Engineer: The target is a STAS domain-containing protein from Nocardioides: MALVPFVCTYDEGMRTLTLSGDLDEVGAGRLRQQLAAAMVDRSGSLVLDLSAVGSLPSSAVGVIAAARADMRAHFNSLDLVATPGTVASAVLPRYGMSVHAADTRAADHA

The starting binder is a nanobody, numbered sequentially along its chain: EVQLVESGGGLVQPGGSLRLSCAASGRTFNIVNVGWYRQAPGKGRELVAGINIEIGLIGYADSVKGRFTISRDNAKNTLYLQMNSLRPEDTAVYYCAFDRKFYRGRIRGHRKYWGQGTLVTVSS

Here is the predicted structure of the unmutated complex.
């Protein structure tokens, strides 16, 4: 089996970071830097979509927890999104971090 | 879009009071966070008071606790900041901000909207 490279893509218009692949310690570091960059202007809440993540080590969970706490301290949200049955949907709630299912029934136009 | 208009700023003596208003119009549904921020000359913008609507929590910066009160009038789409016992260090431009969630298909997003600001000057 081949490892899936970690990819982090930021959609500025949606303020959404989309993660895919297998996180390791290098990937956790890259995630921390991407979150910090998206949070620098304190302009609003962020979405972190983990639906395509194949592995989620404790170092990456720590990065997510720290970012979530910082966002909450400034009355913004770090919304964690994962499809049911994925690694993130199983792991993150065990650390007290609620995960939103992707909601295909809700539509909203900007 | 969401349009925000602040009012109620002005010149006031130390110990005085002001009430700021922020009227929201446009696409005012799915608002998840609201708050007041301020920026003093030469300083960064800082949170003063906020309401996380989704979980019902209200919070204040330590420097204003007990003196400032944030509130909403949902029927009028208006956010308020009651400022009592004002001090010269409260002098700043005050901004309201609304954080709106939206969806494009299954992808959830957020957008934050800012007002133009209203100046509060506390001076004897």
């Amino acid at each position: 089996m081949a490892l899936v490279p970690f990819v982090c893509t930021y959609d500025e218009g949606m303020r959404t970071l989309t993660l895919s692949g297998d996180l390791d310690e290098v990937g956790a570091g890259r995630l921390r830097q991407q979150l910090a960059a998206a949070m620098v202007d304190r302009s609003g809440s962020l979405v972190l979509d983990l639906s395509a993540v194949g592995s989620l080590p404790s170092s990456a969970v720590g990065v997510i927890a720290a970012a979530r706490a910082d966002m909450r301290a400034h009355f913004n949200s770090l919304d964690l999104v994962a499809t049911p049955g994925t690694v993130a949907s199983a792991v993150l709630p065990r650390y007290g971090m609620s995960v939103h299912a992707a909601d295909t029934r809700a539509a909203d136009h900007a | 879009e969401v349009q925000l208009v602040e009012s109620g700023g002005g010149l006031v003596q130390p110990g005085g009071s002001l009430r700021l208003s922020c009227a929201a119009s446009g696409r005012t549904f799915n608002i998840v966070n609201v708050g007041w921020y301020r920026q003093a000359p030469g300083k960064g913008r800082e949170l003063v008071a906020g309401i996380n609507i989704e979980i019902g929590l209200i919070g204040y910066a330590d420097s204003v606790k007990g003196r400032f009160t944030i509130s909403r009038d949902n029927a009028k789409n208006t956010l308020y900041l009651q400022m009592n016992s004002l001090r010269p260090e409260d002098t700043a431009v005050y901004y309201c901000a609304f954080d709106r969630k939206f969806y494009r298909g299954r992808i959830r997003g957020h957008r934050k909207y800012w007002g133009q600001g209203t100046l509060v000057t506390v001076s004897s």

Analyst: The structures here are computed rather than measured, so every effect on binding is a prediction.

Engineer: The first step combines G50I in the binder's CDR2 with G109I in CDR3. Gly50 grazes the target's Phe75, and Gly109 its Met14, Thr16 and Val47. Would this variant outcompete the starting design?

Analyst: No, it is predicted to lose, and it has no reliable pose. Branched side chains may not fit where glycines lie against the target, though either substitution could be responsible. The starting design remains the running best.

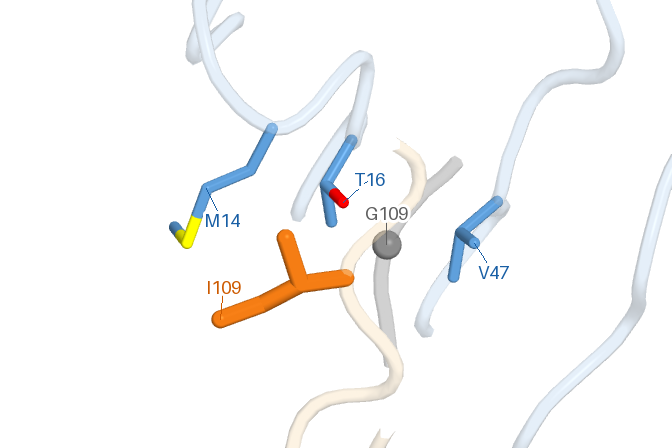
G109I beside the target's Met14, Thr16 and Val47, with old side chains gray, new ones orange and target residues blue in the close-ups. Throughout, dashed lines are the polar contacts of just the one model drawn; some don't hold up in repeat predictions, and the text doesn't count them.

Engineer: Next come Y103K and R108G in CDR3. Tyr103 makes a backbone hydrogen bond with the target's Asp108. Binder Arg108 bonds through its backbone to Thr16, rests on Val47 and forms a salt bridge with Asp79. How would you describe their impact on binding?

Analyst: Negligible, by prediction, so neither is kept. Lys103 lies against the target's Asp103 and Ala107, while Gly108 only skims the surface. New packing elsewhere, including binder Asn33 on Phe75, may offset the lost salt bridge.

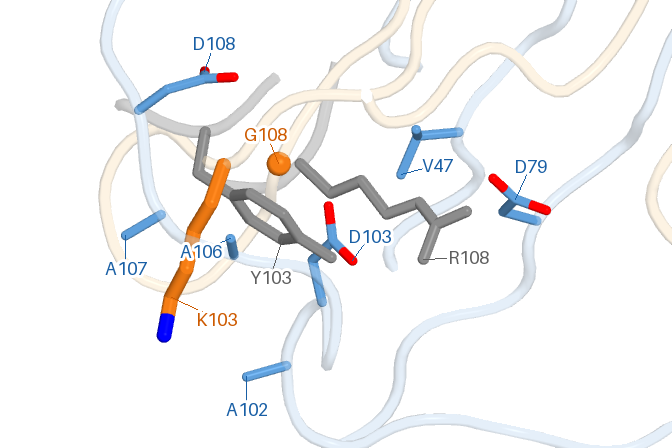
Y103K and R108G near the target's Val47, Asp79, Asp103, Ala107 and Asp108.

Engineer: Binder Arg100 in CDR3 forms a salt bridge with the target's Asp108, and Gly109 sits lightly by Met14, Thr16 and Val47. What do R100I and G109K together do to the strength of the complex?

Analyst: They are predicted to weaken it, leaving the binder's placement uncertain, and are dropped. Isoleucine cannot make that salt bridge, and lysine may crowd position 109, but the effects can't be separated.

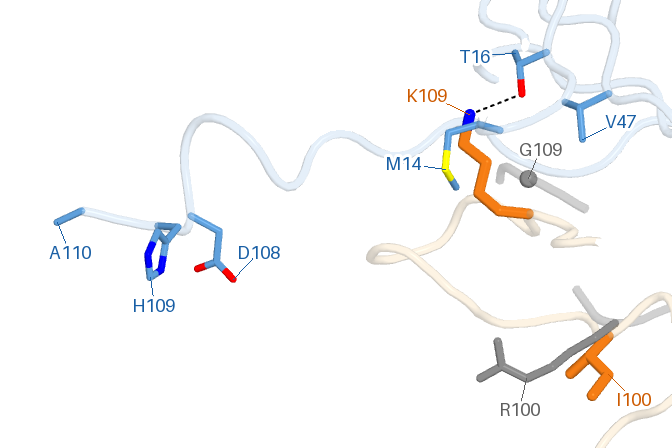
G109K and R100I with the target's Met14, Thr16, Val47 and Asp108.

Engineer: Lys112 in the binder's CDR3 lies along the target's Ser43 and Gly44 and hydrogen-bonds to Asn76. Tighter or looser binding after K112Y?

Analyst: Looser, in the model, with no dependable pose, so lysine stays. A slender, flexible chain ending in a hydrogen-bond donor probably suits these polar loops better than a rigid ring.

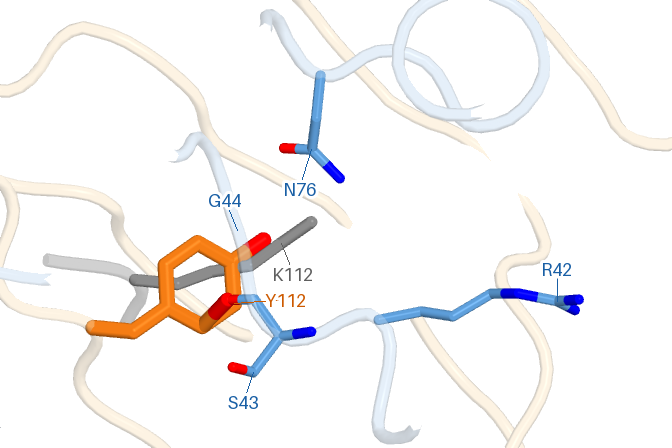
K112Y beside the target's Ser43, Gly44 and Asn76.

Engineer: Binder Phe29 in CDR1 rests against the target's Asp108. Suppose F29P were introduced. What would happen to binding?

Analyst: It is expected to weaken, so Phe29 stays. No clear binding arrangement emerges. Proline removes the broad ring and restricts the backbone, which could reshape CDR1.

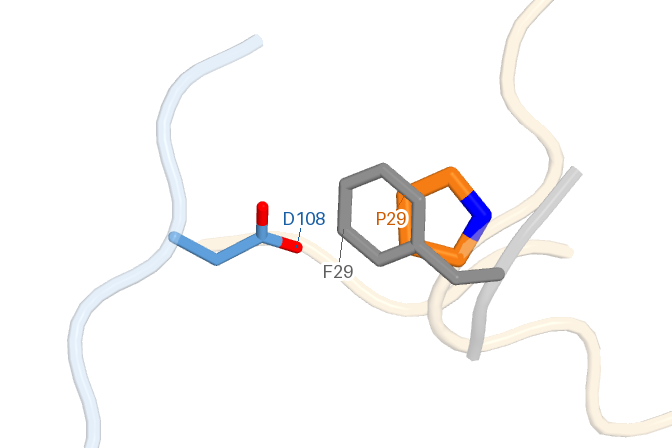
F29P near the target's Asp108, with the variant laid onto the earlier design's pose.

Engineer: Gly59 in the binder's CDR2 just brushes the target's Phe75. How does G59F change affinity?

Analyst: It lowers predicted affinity and is set aside. Pairing two aromatic rings sounds attractive, but the variant lacks a convincing pose. There may be too little room, or the backbone may need glycine's freedom.

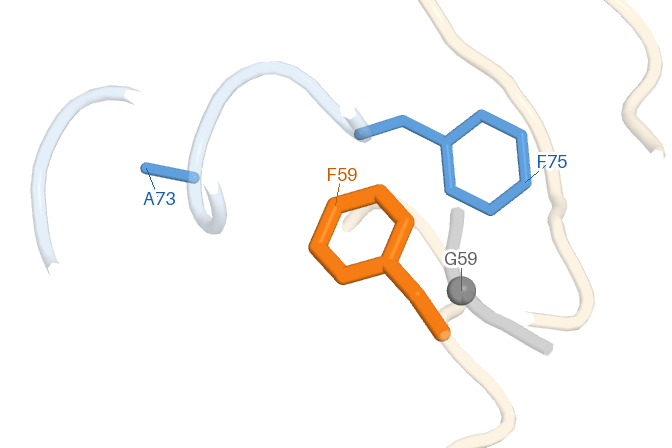
G59F beside the target's Ala73 and Phe75.

Engineer: Now G59F, by the target's Phe75, comes with R100S, replacing the binder arginine paired with Asp108. Would that outcompete the running best?

Analyst: No, it is predicted to lose, again without a trustworthy pose, and both are discarded. G59F is unfavorable alone, so this says little about serine at 100.

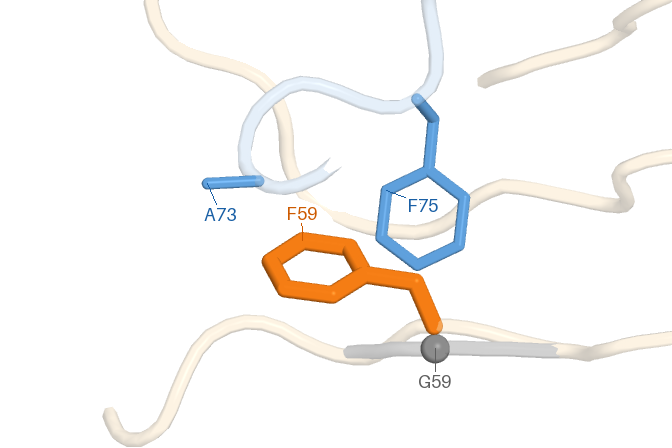
G59F near the target's Ala73 and Phe75, with the variant laid onto the earlier design's pose.

Engineer: Back to binder Gly50, at the edge of the target's Phe75. How would you describe the impact of G50P?

Analyst: Most likely negligible for predicted binding, so glycine stays. Proline packs against Phe75, and binder Asn52 gains a hydrogen bond to that residue's backbone. However, binder Leu47 loses Phe75 and Lys112 loses its bond to Asn76, so gains and losses may cancel.

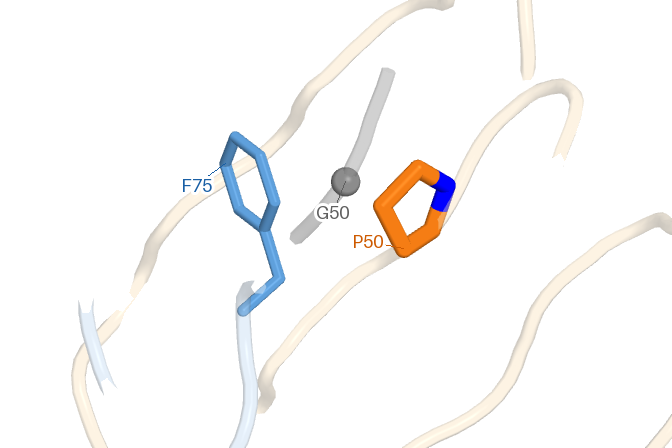
G50P next to the target's Phe75.

Engineer: His110 in the binder's CDR3 makes a backbone hydrogen bond with the target's Met14, leans on Ser45 and hydrogen-bonds to Asp79. What does H110F do to the strength of the complex?

Analyst: It strengthens the modeled complex, and this becomes the running best. Phenylalanine keeps the backbone bond and packs across Ser45, Leu46, Val47 and Asp79. Binder Asn33 also gains contact with Phe75 and Ser77. Covering the nonpolar strand surface around Val47 seems worth more than histidine's hydrogen bond to Asp79.

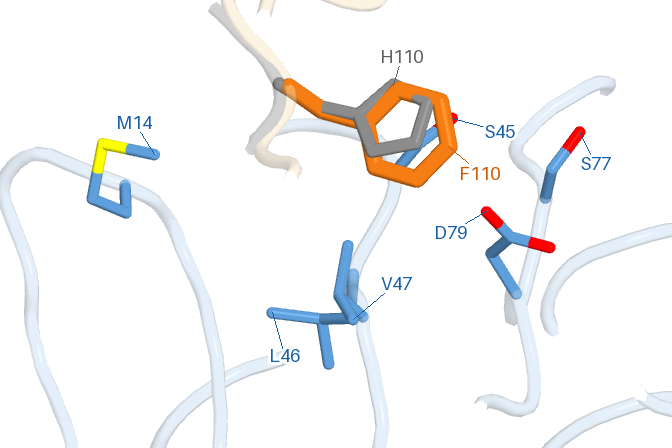
H110F among the target's Met14, Ser45, Leu46, Val47 and Asp79.

Engineer: On that design, Ile55 in CDR2 has no consistent contact with the target. Tighter or looser after I55R?

Analyst: Neither, really, in the prediction, and it isn't adopted. Arginine reaches the target's helical Arg72 and packs against it, but repulsion between their positive charges may cancel the benefit.

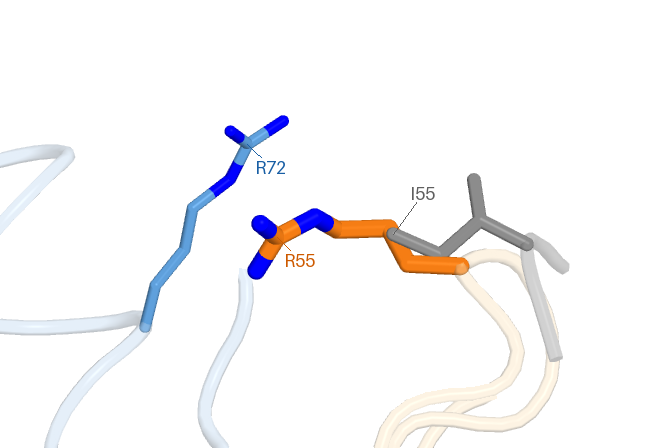
I55R beside the target's Arg72.

Engineer: Ile107 in the binder's CDR3 sits against the target's Met14. Suppose I107R were introduced. What would happen?

Analyst: Predicted binding improves greatly, making this the running best, with Phe110 retained. Arginine still packs on Met14 and adds a salt bridge to the target's Asp11. It probably suits the spot because its hydrocarbon stem does isoleucine's job while its charged tip reaches the acid.

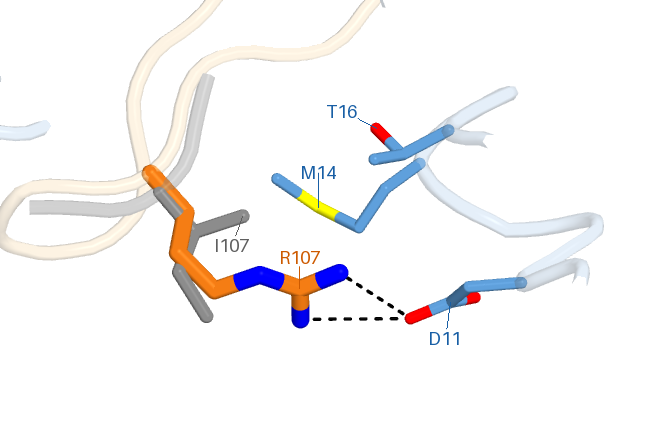
I107R with the target's Asp11, Met14 and Thr16.

Engineer: With Arg107 in place, binder Ile55 faintly touches the target's Arg72. How does I55R change affinity here?

Analyst: It leaves predicted affinity about unchanged, so Ile55 stays. Arg55 again lies against Arg72, presumably with the same trade between packing and repulsion.

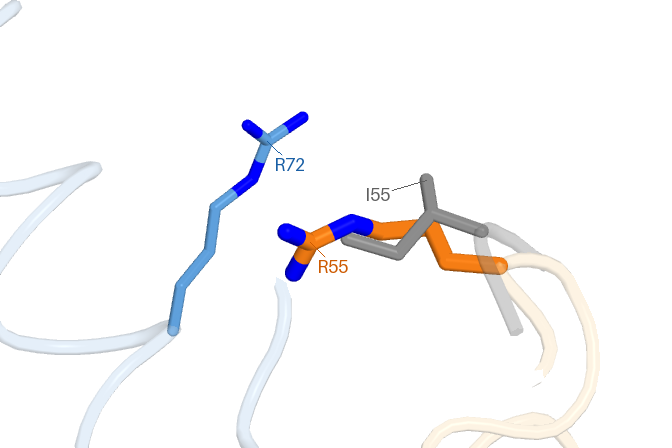
I55R near the target's Arg72.

Engineer: Binder Arg106 in CDR3 now rests on the target's Ala102. Would R106G outcompete the running best?

Analyst: Plausibly not; the two are predicted to be evenly matched, and arginine stays. Gly106 makes a backbone hydrogen bond with the target's Asp103, which may replace whatever the side chain contributed.

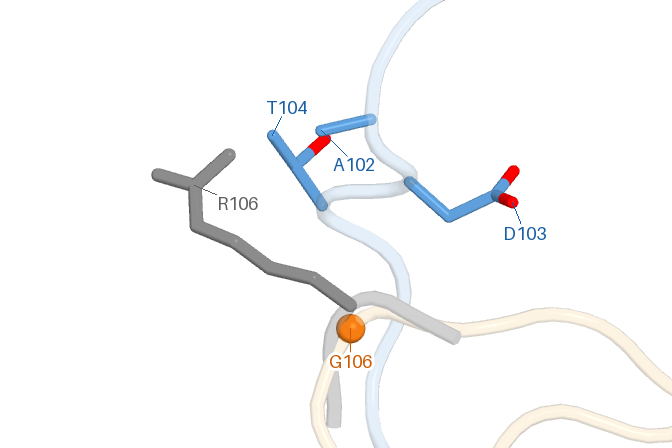
R106G beside the target's Ala102, Asp103 and Thr104.

Engineer: The next step pairs N33V in CDR1 with K112E. Asn33 hydrogen-bonds to the target's Ser45 and Ser77 and touches Phe75 and Asn76. Lys112 lies on Gly44 and bonds to Asn76. How would you describe the impact?

Analyst: Strongly negative in the prediction, with no credible pose, so both are dropped. Valine's side chain cannot hydrogen-bond, and glutamate reverses the charge at 112. Either could disrupt the hold on these loops.

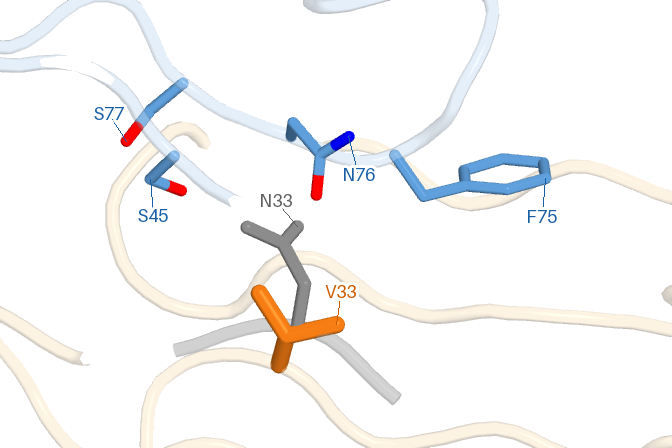
N33V among the target's Ser45, Phe75, Asn76 and Ser77.

Engineer: Ile51 in the binder's CDR2 makes only glancing contact with the target's Phe75. What does I51L do to the strength of the complex?

Analyst: Nothing notable is predicted, and it isn't carried forward. Leucine is just as peripheral, so exchanging similar nonpolar side chains probably matters little.

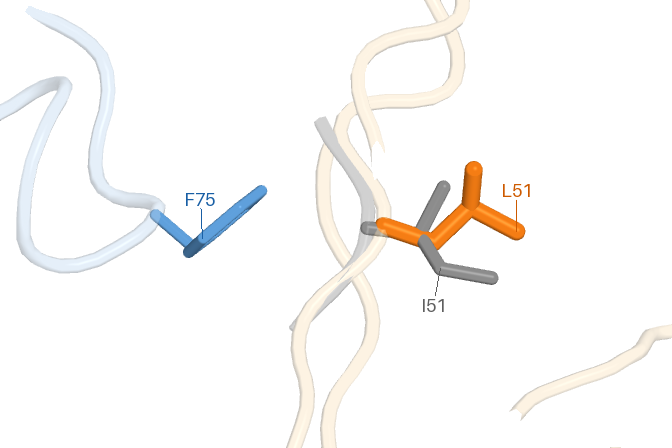
I51L near the target's Phe75.

Engineer: Its neighbor Gly50 also skims the target's Phe75. Tighter or looser after G50S?

Analyst: Much looser, by prediction, so glycine stays. Serine still hardly meets Phe75, while binder Asn33 loses Phe75 and Ser77, and framework Leu47 loses the target's His74. Proline was tolerated on the starting design, so size alone is a poor explanation. A hydroxyl may be unwelcome here, or may shift neighboring residues.

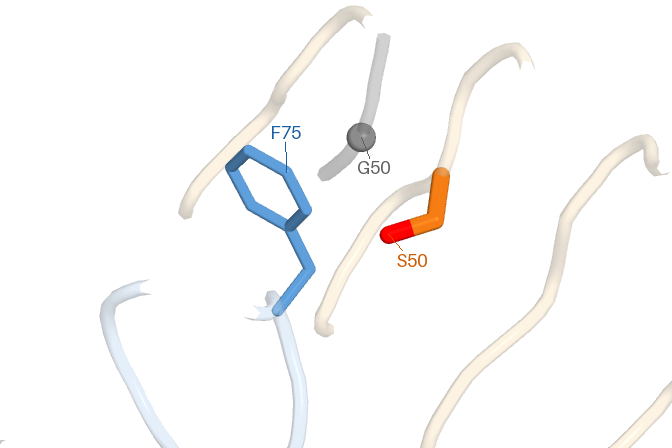
G50S next to the target's Phe75.

Engineer: Suppose G50S, by Phe75, came with Y103F. Binder Tyr103 now lies on the target's Asp103 and Arg105, hydrogen-bonds to Arg105 and keeps its backbone bond with Asp108. What would happen?

Analyst: Binding is expected to weaken, and neither is kept. Phe103 retains Asp103 and Asp108 but loses Arg105. Ser50 now packs on Phe75, yet Asn33 and Leu47 suffer the same losses as before, suggesting serine is the main problem. The decline is milder than with G50S alone, which the contacts don't clearly explain.

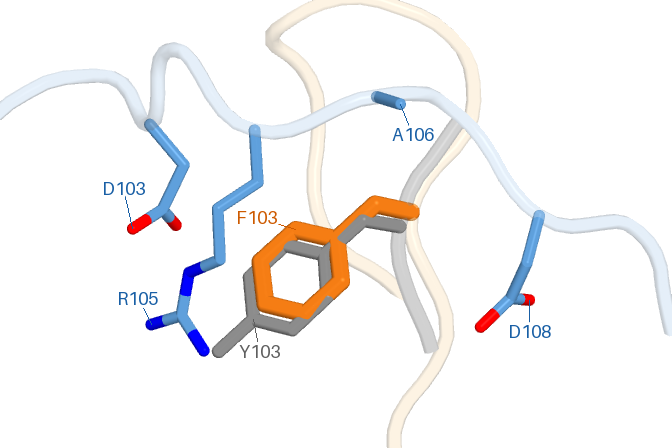
Y103F with the target's Asp103, Arg105, Ala106 and Asp108.

Engineer: Now take I55R with K101R. Binder Ile55 grazes the target's Arg72, and Lys101 in CDR3 forms a salt bridge with Asp79. How does the pair change affinity?

Analyst: It raises predicted affinity, and both join the running best. Arg101 keeps the bridge to Asp79, while Arg55 packs on Arg72, close to the positive charges of both Arg68 and Arg72. Since I55R alone changed little, K101R or the combination is the likely cause. Arginine's broad charged group may engage aspartate better, but K101R never appears alone.

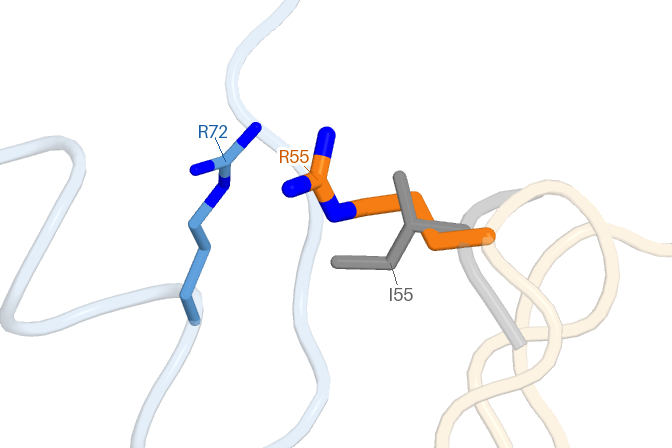
I55R alongside the target's Arg72.

Engineer: Which design is best overall?

Analyst: The one carrying H110F, I107R, I55R and K101R, which has a confidently modeled interface and is predicted to bind far better than the start: EVQLVESGGGLVQPGGSLRLSCAASGRTFNIVNVGWYRQAPGKGRELVAGINIERGLIGYADSVKGRFTISRDNAKNTLYLQMNSLRPEDTAVYYCAFDRRFYRGRRRGFRKYWGQGTLVTVSS

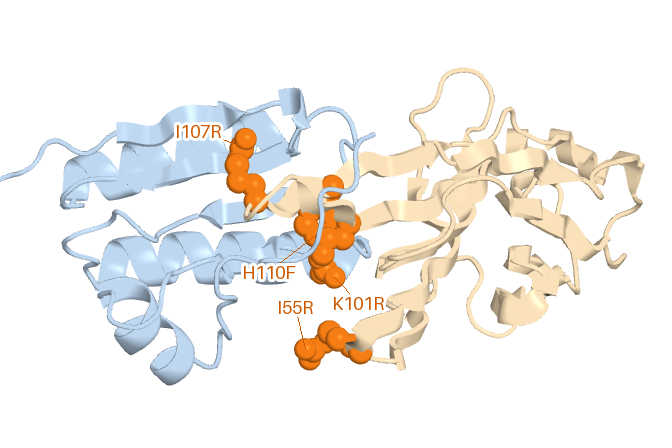
The whole final complex, with the target pale blue, the binder pale orange and side chains that differ from the start as orange spheres.

Engineer: What does this target want from a binder?

Analyst: The predictions favor a positively charged CDR3 that meets the target's acids while covering its nonpolar patches. The clearest gains come from arginine at binder position 107, spanning Met14 and Asp11, and phenylalanine at 110, over Leu46 and Val47. Binder Arg101 and Arg108 pair with Asp79, although Arg108 appears replaceable in one combination, and Arg27 and Arg100 pair with Asp108.

They also favor keeping the binder's Asn33, Asp99 and Lys112 as hydrogen-bonding partners for the loops around Ser45 and Asn76, with Leu47 against His74 and Phe75, and Phe29 against Asp108. Binder positions 51, 55 and 106 tolerate the substitutions tried.

The models argue against serine at binder position 50, phenylalanine at 59, proline at 29 and tyrosine at 112. Large side chains at 109 also look risky, though they appear only alongside other substitutions.